# Side-chain changes in a minibinder for a Legionellaceae deacetylase

The target was 1D-myo-inositol 2-acetamido-2-deoxy-alpha-D-glucopyranoside deacetylase from Legionellaceae.

Target sequence: MKALIVAHPDDEIIWFSPQDFDLIIIAFLARHDKPYAEYCRKLAIEAHPLRDRIVLLGIEESGFWKDGKRQLEFQKSEQALYDALENLKKQFVITEIYTHNAEGEYGHDDHILVNKLVFMLFHEVKIFSPLCNDGVNNPKNIITVKNDLNFYSKVKDIYIKSRAWTWKSDYIPPENLYYAPNQGV

Starting minibinder, 65 residues: MKELAPGVTQEMVDAFREYIIENGAEEESDKIMLSLSDEELAEDIAKFLLGGVIKFDPENKKIIQ

Co-folded model of the target and the binder:
């Protein structure tokens, strides 16, 4: 199966083309500081066009915001994600993975945590991630994927109506997405 | 007291706005909810109450978990 593994509900349309995957794994669901966030996210996923491909791991986010600053409970979320990803290896035959880059796209700790654990636990699987925003690497084996912006808009509207949209209100992803394979085997 | 949505009063709407602000209105989902009309937000609050994800404390006029 070709799998997408992302941190949060909405990441699958912000950084990826979710229609291209047989399996979509979403790690985090609950917010320590926002008791309604899990409820809203579940409503969005129930209405999601790809809901039959989505597996929610139901893990609490590694951090939360207070007074404009990130508070972290990193070890608890790391252990829960590790255990959940190990169990996924038993349930599914995964041959290819797309996931967050090592920079967490914009430095998000949950994205970095997902990258770390996916690469640790699926080291024998071919793994692709978004190019770094800095352009530091120009890898030879870049994968180009055409993005469906109409599908993006449809799913974004579902997240907004469910009060589960957490990204910039005016964000539109590019029509072409670029991914790099990771080093190693 | 008049209900803006099933089981939701103006007092509860005001309390929920206060709850969002006090817990940091930094996320777009929070900003979206704060931009809603009283009636629209009351519908959201009704869903959250039915889902058991929030409670209203009438003595302190506060939203609690």
């Amino acid at each position: 199966m070709k799998a997408l593994i992302v941190a949060h509900p909405d990441d699958e349309i912000i950084w990826f083309s979710p229609q291209d995957f047989d399996l979509i794994i979403i790690a985090f669901l609950a917010r320590h500081d926002k008791p309604y966030a899990e409820y809203c996210r579940k409503l969005a996923i129930e209405a999601h066009p790809l809901r039959d491909r989505i597996v929610l791991l139901g893990i609490e986010e590694s951090g939360f915001w207070k007074d404009g600053k990130r508070q972290l409970e990193f070890q608890k979320s790391e252990q829960a994600l590790y255990d959940a990803l190990e169990n996924l290896k038993k349930q599914f035959v995964i041959t290819e993975i797309y996931t967050h880059n090592a920079e967490g796209e914009y430095g998000h700790d949950d994205h970095i945590l997902v990258n770390k654990l996916v690469f640790m636990l699926f080291h024998e699987v071919k793994i692709f991630s978004p190019l770094c925003n800095d352009g530091v690497n120009n890898p030879k084996n870049i994968i180009t994927v055409k993005n469906d912006l109409n599908f993006y808009s449809k799913v974004k509207d579902i997240y907004i109506k469910s009060r589960a949209w957490t990204w910039k209100s005016d964000y539109i992803p590019p029509e072409n997405l670029y991914y790099a394979p990771n080093q190693g085997v | 007291m008049k209900e803006l949505a099933p089981g939701v009063t103006q007092e509860m709407v005001d309390a929920f706005r206060e709850y969002i602000i006090e817990n940091g209105a930094e996320e777009e989902s929070d900003k979206i909810m704060l931009s809603l009309s009283d009636e629209e937000l009351a519908e959201d609050i009704a869903k959250f109450l039915l889902g058991g994800v929030i409670k209203f404390d009438p003595e302190n006029k506060k939203i609690i978990q």

All structures here were computer models, and the binding outcomes drawn from them were predictions, not measurements.

## 1. Glu28→Asp + Phe48→Val

In the starting binder, Glu28 in helix 2 rested against the target's Trp165, Thr166 and Ser169, while Phe48 in helix 3 lay on target Tyr36, Tyr39 and Cys40. With both shortened, predicted affinity decreased sharply, and the binder could not be placed reliably. Valine probably covered too little of the aromatic patch, although the loss could not be divided between the changes.

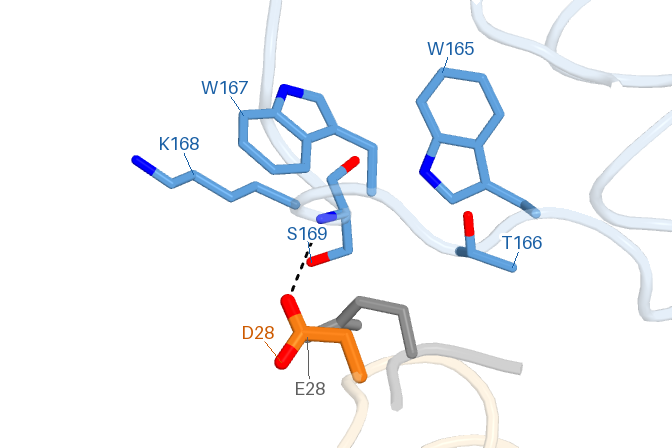
Glu28→Asp, with the old side chain in gray, the new one in orange, and target residues including Trp165, Thr166 and Ser169 in blue. The close-ups each come from a single predicted structure, whose polar contacts are dashed; the text follows the consensus of the predictions, so the two can differ.

## 2. Glu22→Lys

The binder's Glu22, in helix 1, had no consistent contact with the target. Reversing its charge was predicted to be tolerated, with no gain, so the starting design remained the current lead. Lysine found no lasting partner either, which likely explained the indifference.

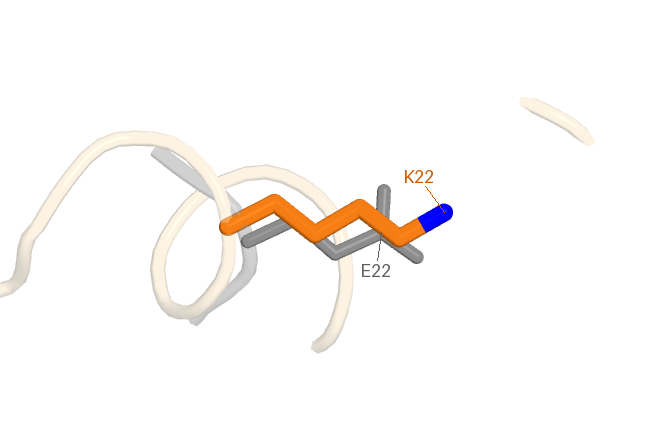
Glu22→Lys, with no target residue near enough to draw.

## 3. Ser29→Glu + Leu36→Arg

Ser29 in binder helix 2 formed a backbone-to-backbone hydrogen bond with target Trp165, and the binder's loop residue Leu36 grazed target Arg163. Computed binding went down, and no trustworthy arrangement of the complex emerged. Glutamate may have crowded the closely spaced backbones, or the new arginine may have repelled the target's Arg163.

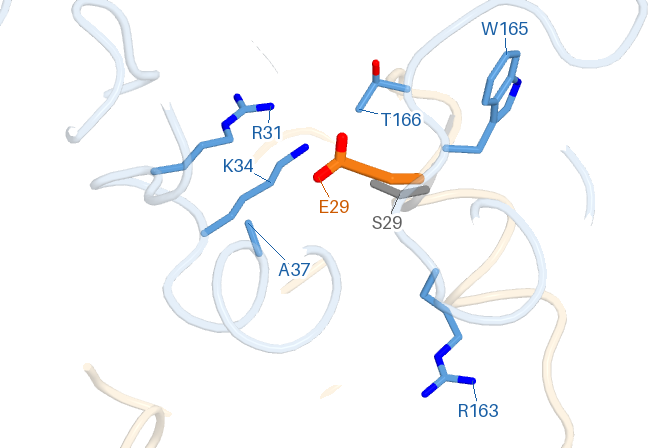
Ser29→Glu among target residues including Lys34, Arg163, Trp165 and Thr166.

## 4. Leu49→Ile

Leu49 sat in binder helix 3, next to Phe48, without engaging the target. Exchanging it for its isomer left predicted affinity essentially unchanged. Isoleucine also stayed out of the interface, so the target presumably had little way to sense the different branching. The change was not kept.

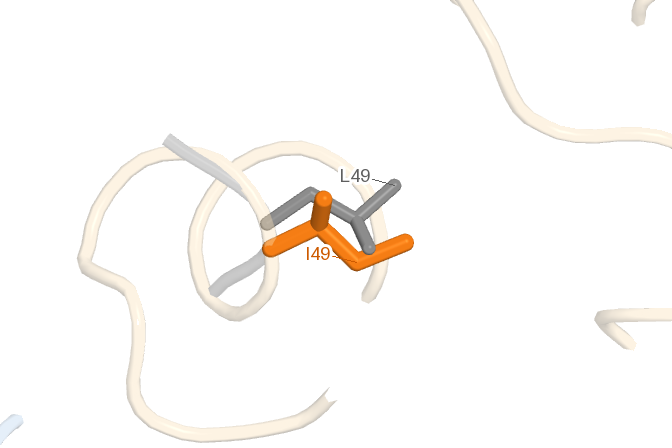
Leu49→Ile, with no target residue within drawing range.

## 5. Asp44→Glu

Asp44 in binder helix 3 leaned against the target's Arg163 and formed a salt bridge with it. Lengthening the side chain by one carbon was predicted to be damaging, and the binder's position became uncertain. Since the charge was the same, geometry was the likely cause: a salt bridge needs its partners at a suitable distance and angle.

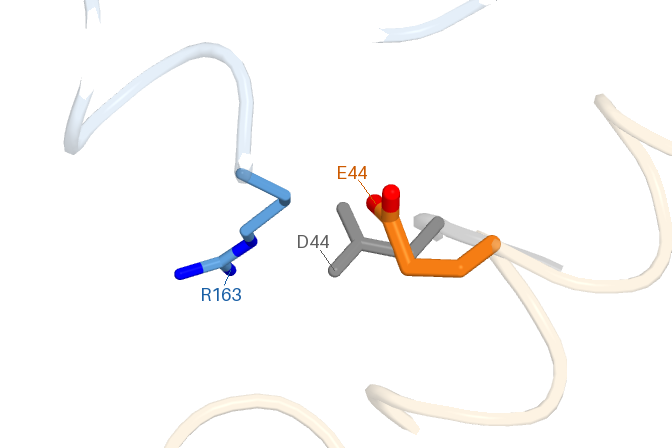
Asp44→Glu beside the target's Arg163.

## 6. Phe16→Ile + Asp44→Lys

This candidate replaced Phe16, which reached from binder helix 1 to target Tyr36, and Asp44, the partner of target Arg163. Computed binding went down steeply, leaving no dependable picture of the contacts. Lysine probably turned an attraction to the arginine into repulsion, and losing the ring at binder position 16 may have added to the cost.

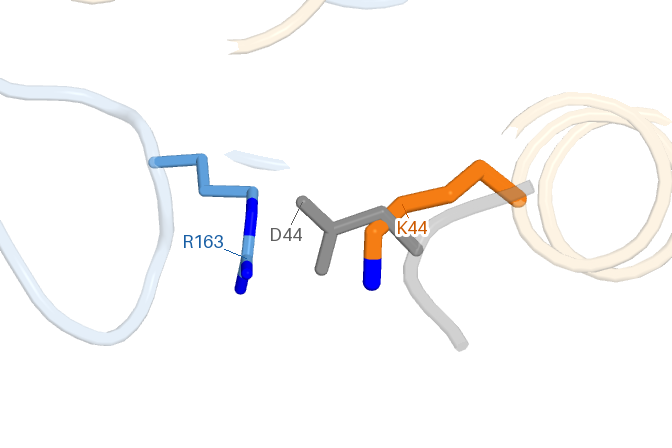
Asp44→Lys next to target Arg163.

## 7. Lys47→Met

Lys47 in binder helix 3 only brushed the target's Tyr39. With methionine there, predicted affinity held level, and the current lead stayed in place. The new side chain did settle against target Tyr39 and Leu43, a reasonable setting for a flexible, nonpolar residue. The contacts did not explain why this brought no benefit.

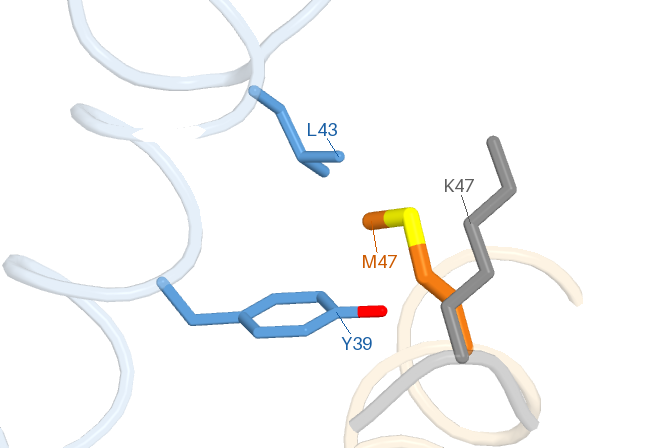
Lys47→Met with the target's Tyr39 and Leu43.

## 8. Ser29→Tyr

The binder's Ser29, linked through its backbone to target Trp165, was now changed alone. Predicted affinity decreased, and the model gave no convincing placement. Tyrosine has the same backbone groups as serine, so its bulk was the more plausible problem. Together with the earlier glutamate candidate, this suggested little room where the two chains met.

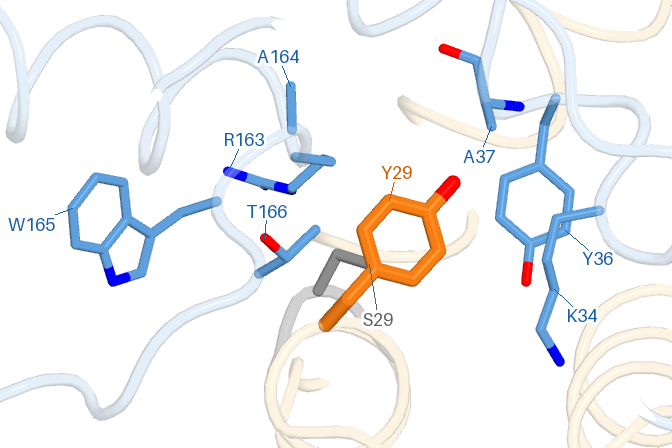
Ser29→Tyr near target residues including Tyr36, Arg163, Ala164 and Trp165.

## 9. Met33→Leu + Gln65→Tyr

Met33 in binder helix 2 nestled against target Tyr36 and Arg163, and Gln65, the binder's last residue, touched target Pro35. The pair was predicted to be tolerated but offered no advantage, and it was not carried forward.

Both replacements kept the same partners, suggesting some freedom in side-chain shape. Elsewhere, the binder's Tyr19 gained a hydrogen bond to the backbone of target Asp33, and its Lys47 settled onto target Tyr39, while its Val53 lost contact with target Tyr36.

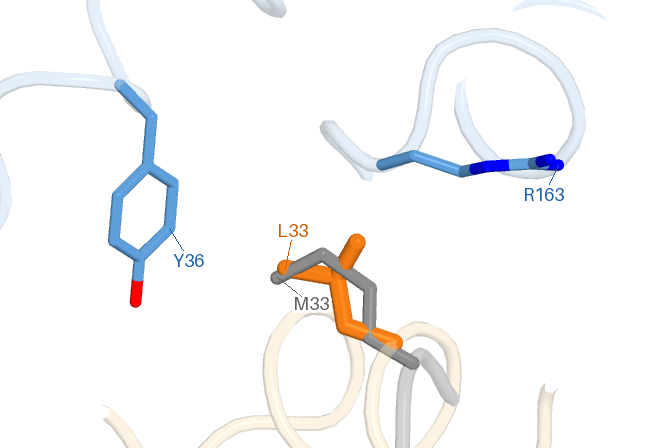
Met33→Leu alongside target Tyr36 and Arg163.

## 10. Glu27→Tyr + Phe48→Tyr

Glu27, in the loop before binder helix 2, formed a salt bridge with target Arg31. The binder's Phe48 covered target Tyr36, Tyr39 and Cys40. With tyrosine at both positions, predicted affinity increased greatly, and this candidate became the current lead.

Tyr27 hydrogen-bonded to the target's Arg31, Arg41 and Glu61 and lay against its Lys34, Arg41 and Thr166. Tyr48 kept the partners that phenylalanine had. In addition, the binder's Tyr19 bonded to the backbone of target Asp33, its Asn23 touched that same residue, and its Glu26 took up a salt bridge with target Arg31. Binder Val53 lost touch with target Tyr36.

Tyrosine plausibly suited this patch of mixed charges because its hydroxyl can both donate and accept hydrogen bonds, while its ring can lie along lysine and arginine side chains. The contacts pointed toward position 27, but this candidate could not separate the two changes.

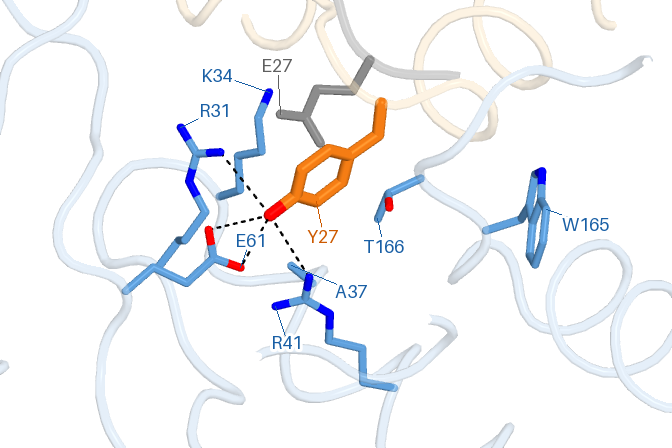
Glu27→Tyr among target residues including Arg31, Lys34, Arg41, Glu61 and Thr166.

## 11. Leu36→Tyr + Asp44→Trp

Both binder residues lay near the target's Arg163, with Leu36 at the edge of contact and Asp44 holding the salt bridge. The two aromatic replacements were predicted to be severely damaging, and the binding arrangement was left unresolved. Although rings can stack on arginine, the missing negative charge or the added bulk probably outweighed any such benefit.

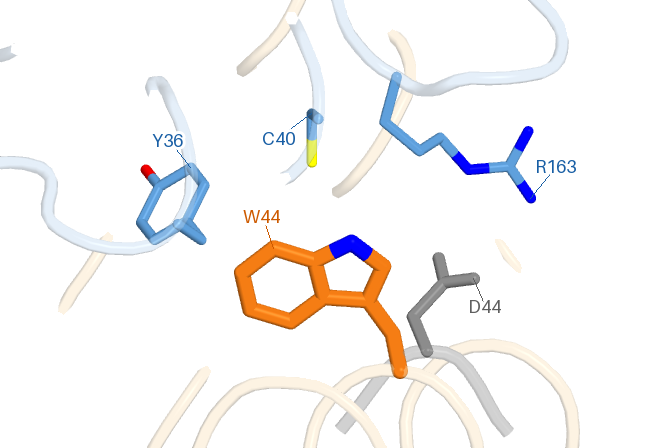
Asp44→Trp, overlaid on the earlier design's pose, with target Tyr36, Cys40 and Arg163.

## 12. Asp44→Glu + Val53→Asp

Here the binder's Asp44, still paired with target Arg163, changed along with Val53, a loop residue resting on target Tyr39. Computed binding went far down, and new contacts could not be read with confidence. Glutamate at position 44 had already been unfavorable in the starting design. The larger loss here hinted that aspartate also fitted poorly against a tyrosine ring, though the two candidates came from different leads.

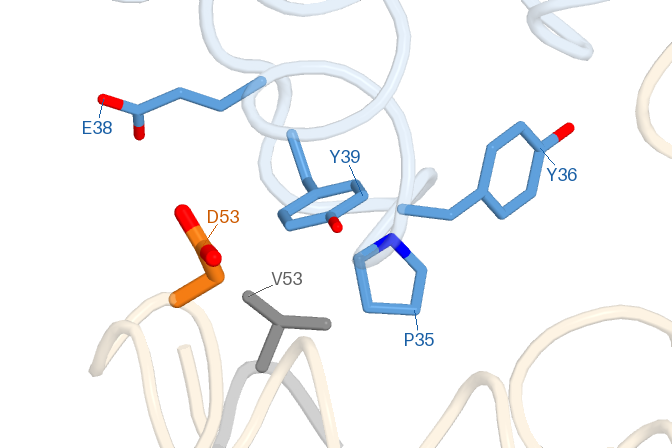
Val53→Asp near the target's Pro35, Tyr36, Glu38 and Tyr39.

## 13. Glu22→Leu

In the current lead, the binder's Glu22 skimmed target Trp65 and Gly68. Leucine made no appreciable difference to computed binding and was not adopted. It formed no persistent contact, even with a tryptophan nearby. As with lysine earlier, the position seemed too peripheral to matter much.

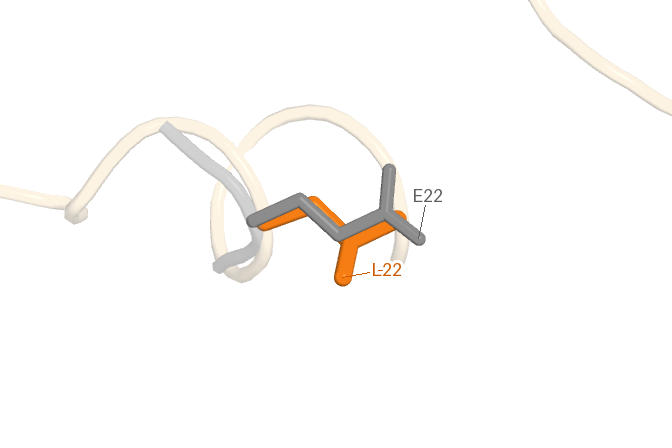
Glu22→Leu, with no target residue close enough to show.

## 14. Ile54→Phe

Ile54, in the loop after binder helix 3, made only glancing contact with target Pro35. Phenylalanine was predicted to be advantageous, and it joined the two new tyrosines in the current lead.

The ring itself still only grazed Pro35, but the neighboring binder residue Val53 gained contacts with the target's Pro35 and Tyr36. The benefit may therefore have been indirect, with the larger side chain seating the loop better on this nonpolar surface.

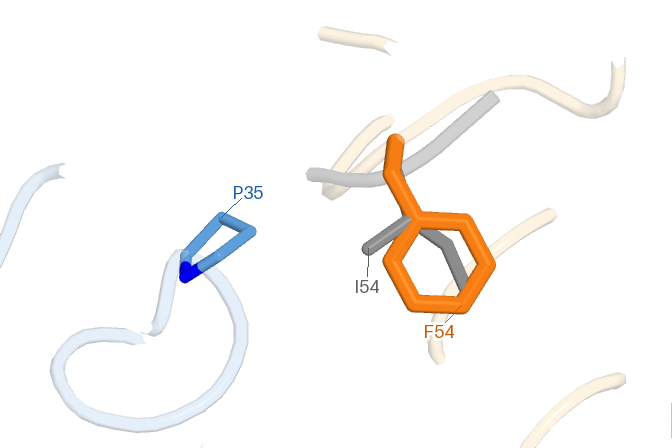
Ile54→Phe near target Pro35.

## 15. Ile20→Leu

Ile20 in binder helix 1 lightly touched the target's Tyr36. Predicted affinity decreased sharply with leucine. The new residue made fuller contact with that tyrosine, yet the binder's Glu28 lost its hydrogen bond to target Ser169. Moving the side-chain branch may have shifted how the helices sat, although the contacts did not fully account for so large a loss.

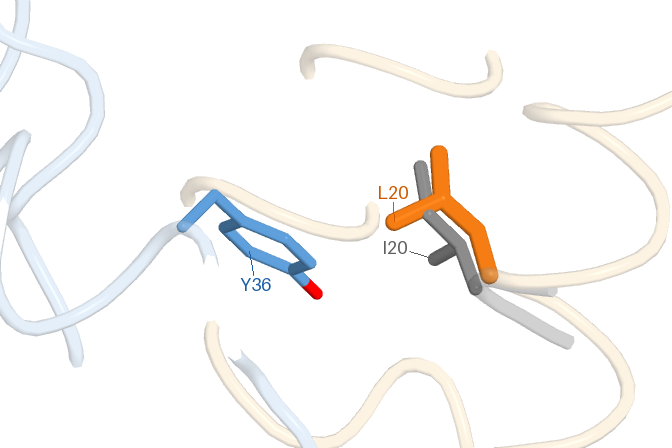
Ile20→Leu beside the target's Tyr36.

## 16. Tyr27→Asp

The binder's Tyr27 held hydrogen bonds to target Arg31, Arg41 and Glu61, and also lay against target Lys34 and Thr166. Replacing it with aspartate sent computed binding steeply down.

Asp27 formed a salt bridge with target Arg31 and still touched Thr166, but lost the other partners. The binder's Glu26 gave up salt bridges to target Arg31 and Arg70, and its Glu28 lost a backbone hydrogen bond with target Thr166. New packing by binder Glu28, Asp30 and Lys47 did not compensate. This single change showed that position 27 mattered, probably because a short acid could match neither tyrosine's reach nor its ring surface.

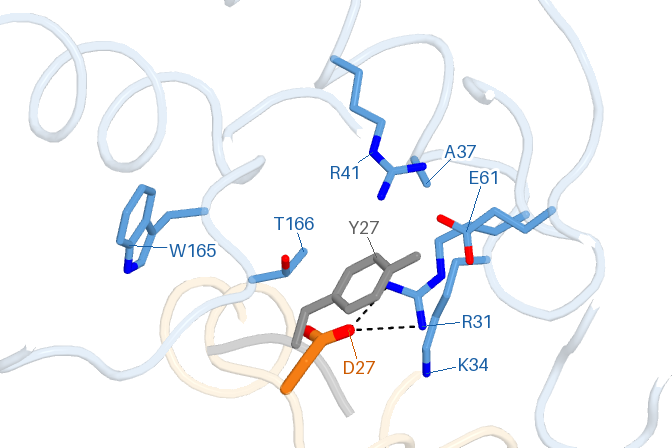
Tyr27→Asp among target residues including Arg31, Arg41, Glu61 and Thr166.

## 17. Tyr19→Arg + Asn23→His

In binder helix 1, Tyr19 lay over target Pro35 and Tyr36 and hydrogen-bonded to the backbone of target Asp33. Asn23, a turn further on, touched that aspartate and made a backbone hydrogen bond to target Lys34. Changing both was predicted to be highly damaging.

Arg19 retained only the proline contact. His23 bonded to the backbone of target Asp33 and touched both it and target Trp65, but lost the link to Lys34. Binder Ile20 also came against target Tyr36. Losing the tyrosine ring or the lysine bond could explain the result, but neither change was tested alone.

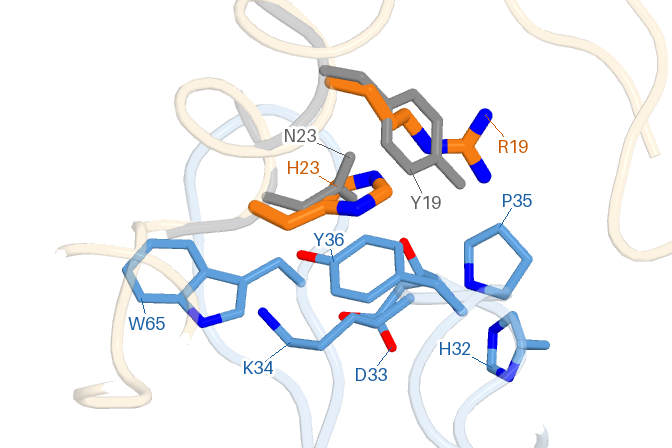
Tyr19→Arg + Asn23→His with target residues including Asp33, Lys34, Pro35, Tyr36 and Trp65.

## The best design and what the target wants

The best design was candidate 14, carrying Glu27→Tyr + Phe48→Tyr + Ile54→Phe. Its predicted affinity was far above that of the starting binder, and its interface was modeled with confidence.

Final sequence: MKELAPGVTQEMVDAFREYIIENGAEYESDKIMLSLSDEELAEDIAKYLLGGVFKFDPENKKIIQ

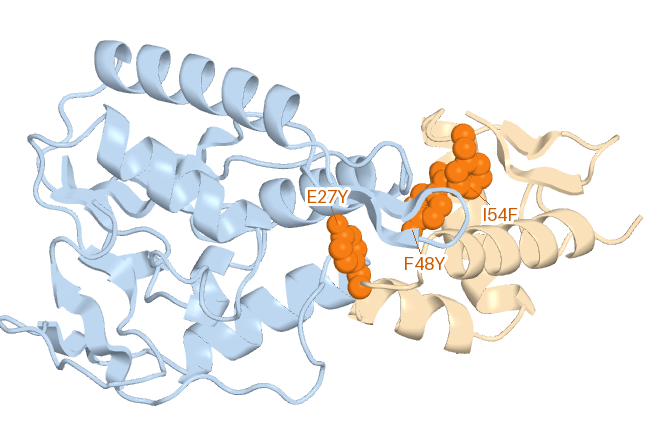
The whole final complex, with the target in pale blue, the binder in pale orange and the side chains that differ from the start as orange spheres.

The predictions favored a tyrosine at binder position 27, where a ring tipped with a hydroxyl could reach the target's Arg31, Arg41 and Glu61. Nearby binder acids supplied the salt bridges: Glu26 with target Arg31 and Arg70, and Asp30 with target Lys34.

Over the target's Pro35, Tyr36 and Tyr39, they favored an aromatic and nonpolar cover, provided by binder Phe16, Tyr19, Met33, Tyr48 and Val53. Leucine appeared acceptable at position 33, while isoleucine was preferred at 20 and phenylalanine at 54, despite little direct contact. Along the target loop from Arg163 to Ser169, they favored a short acid at binder position 44, a small residue such as serine at 29, and intact hydrogen bonds from Glu28.

The changes tried at binder positions 22, 47 and 49 made little predicted difference. The models argued against lengthening or replacing the acid at 44, enlarging 29 and shrinking 27. On the weaker evidence of paired changes, they also discouraged removing the rings at 16, 19 and 48 or placing a negative charge at 53.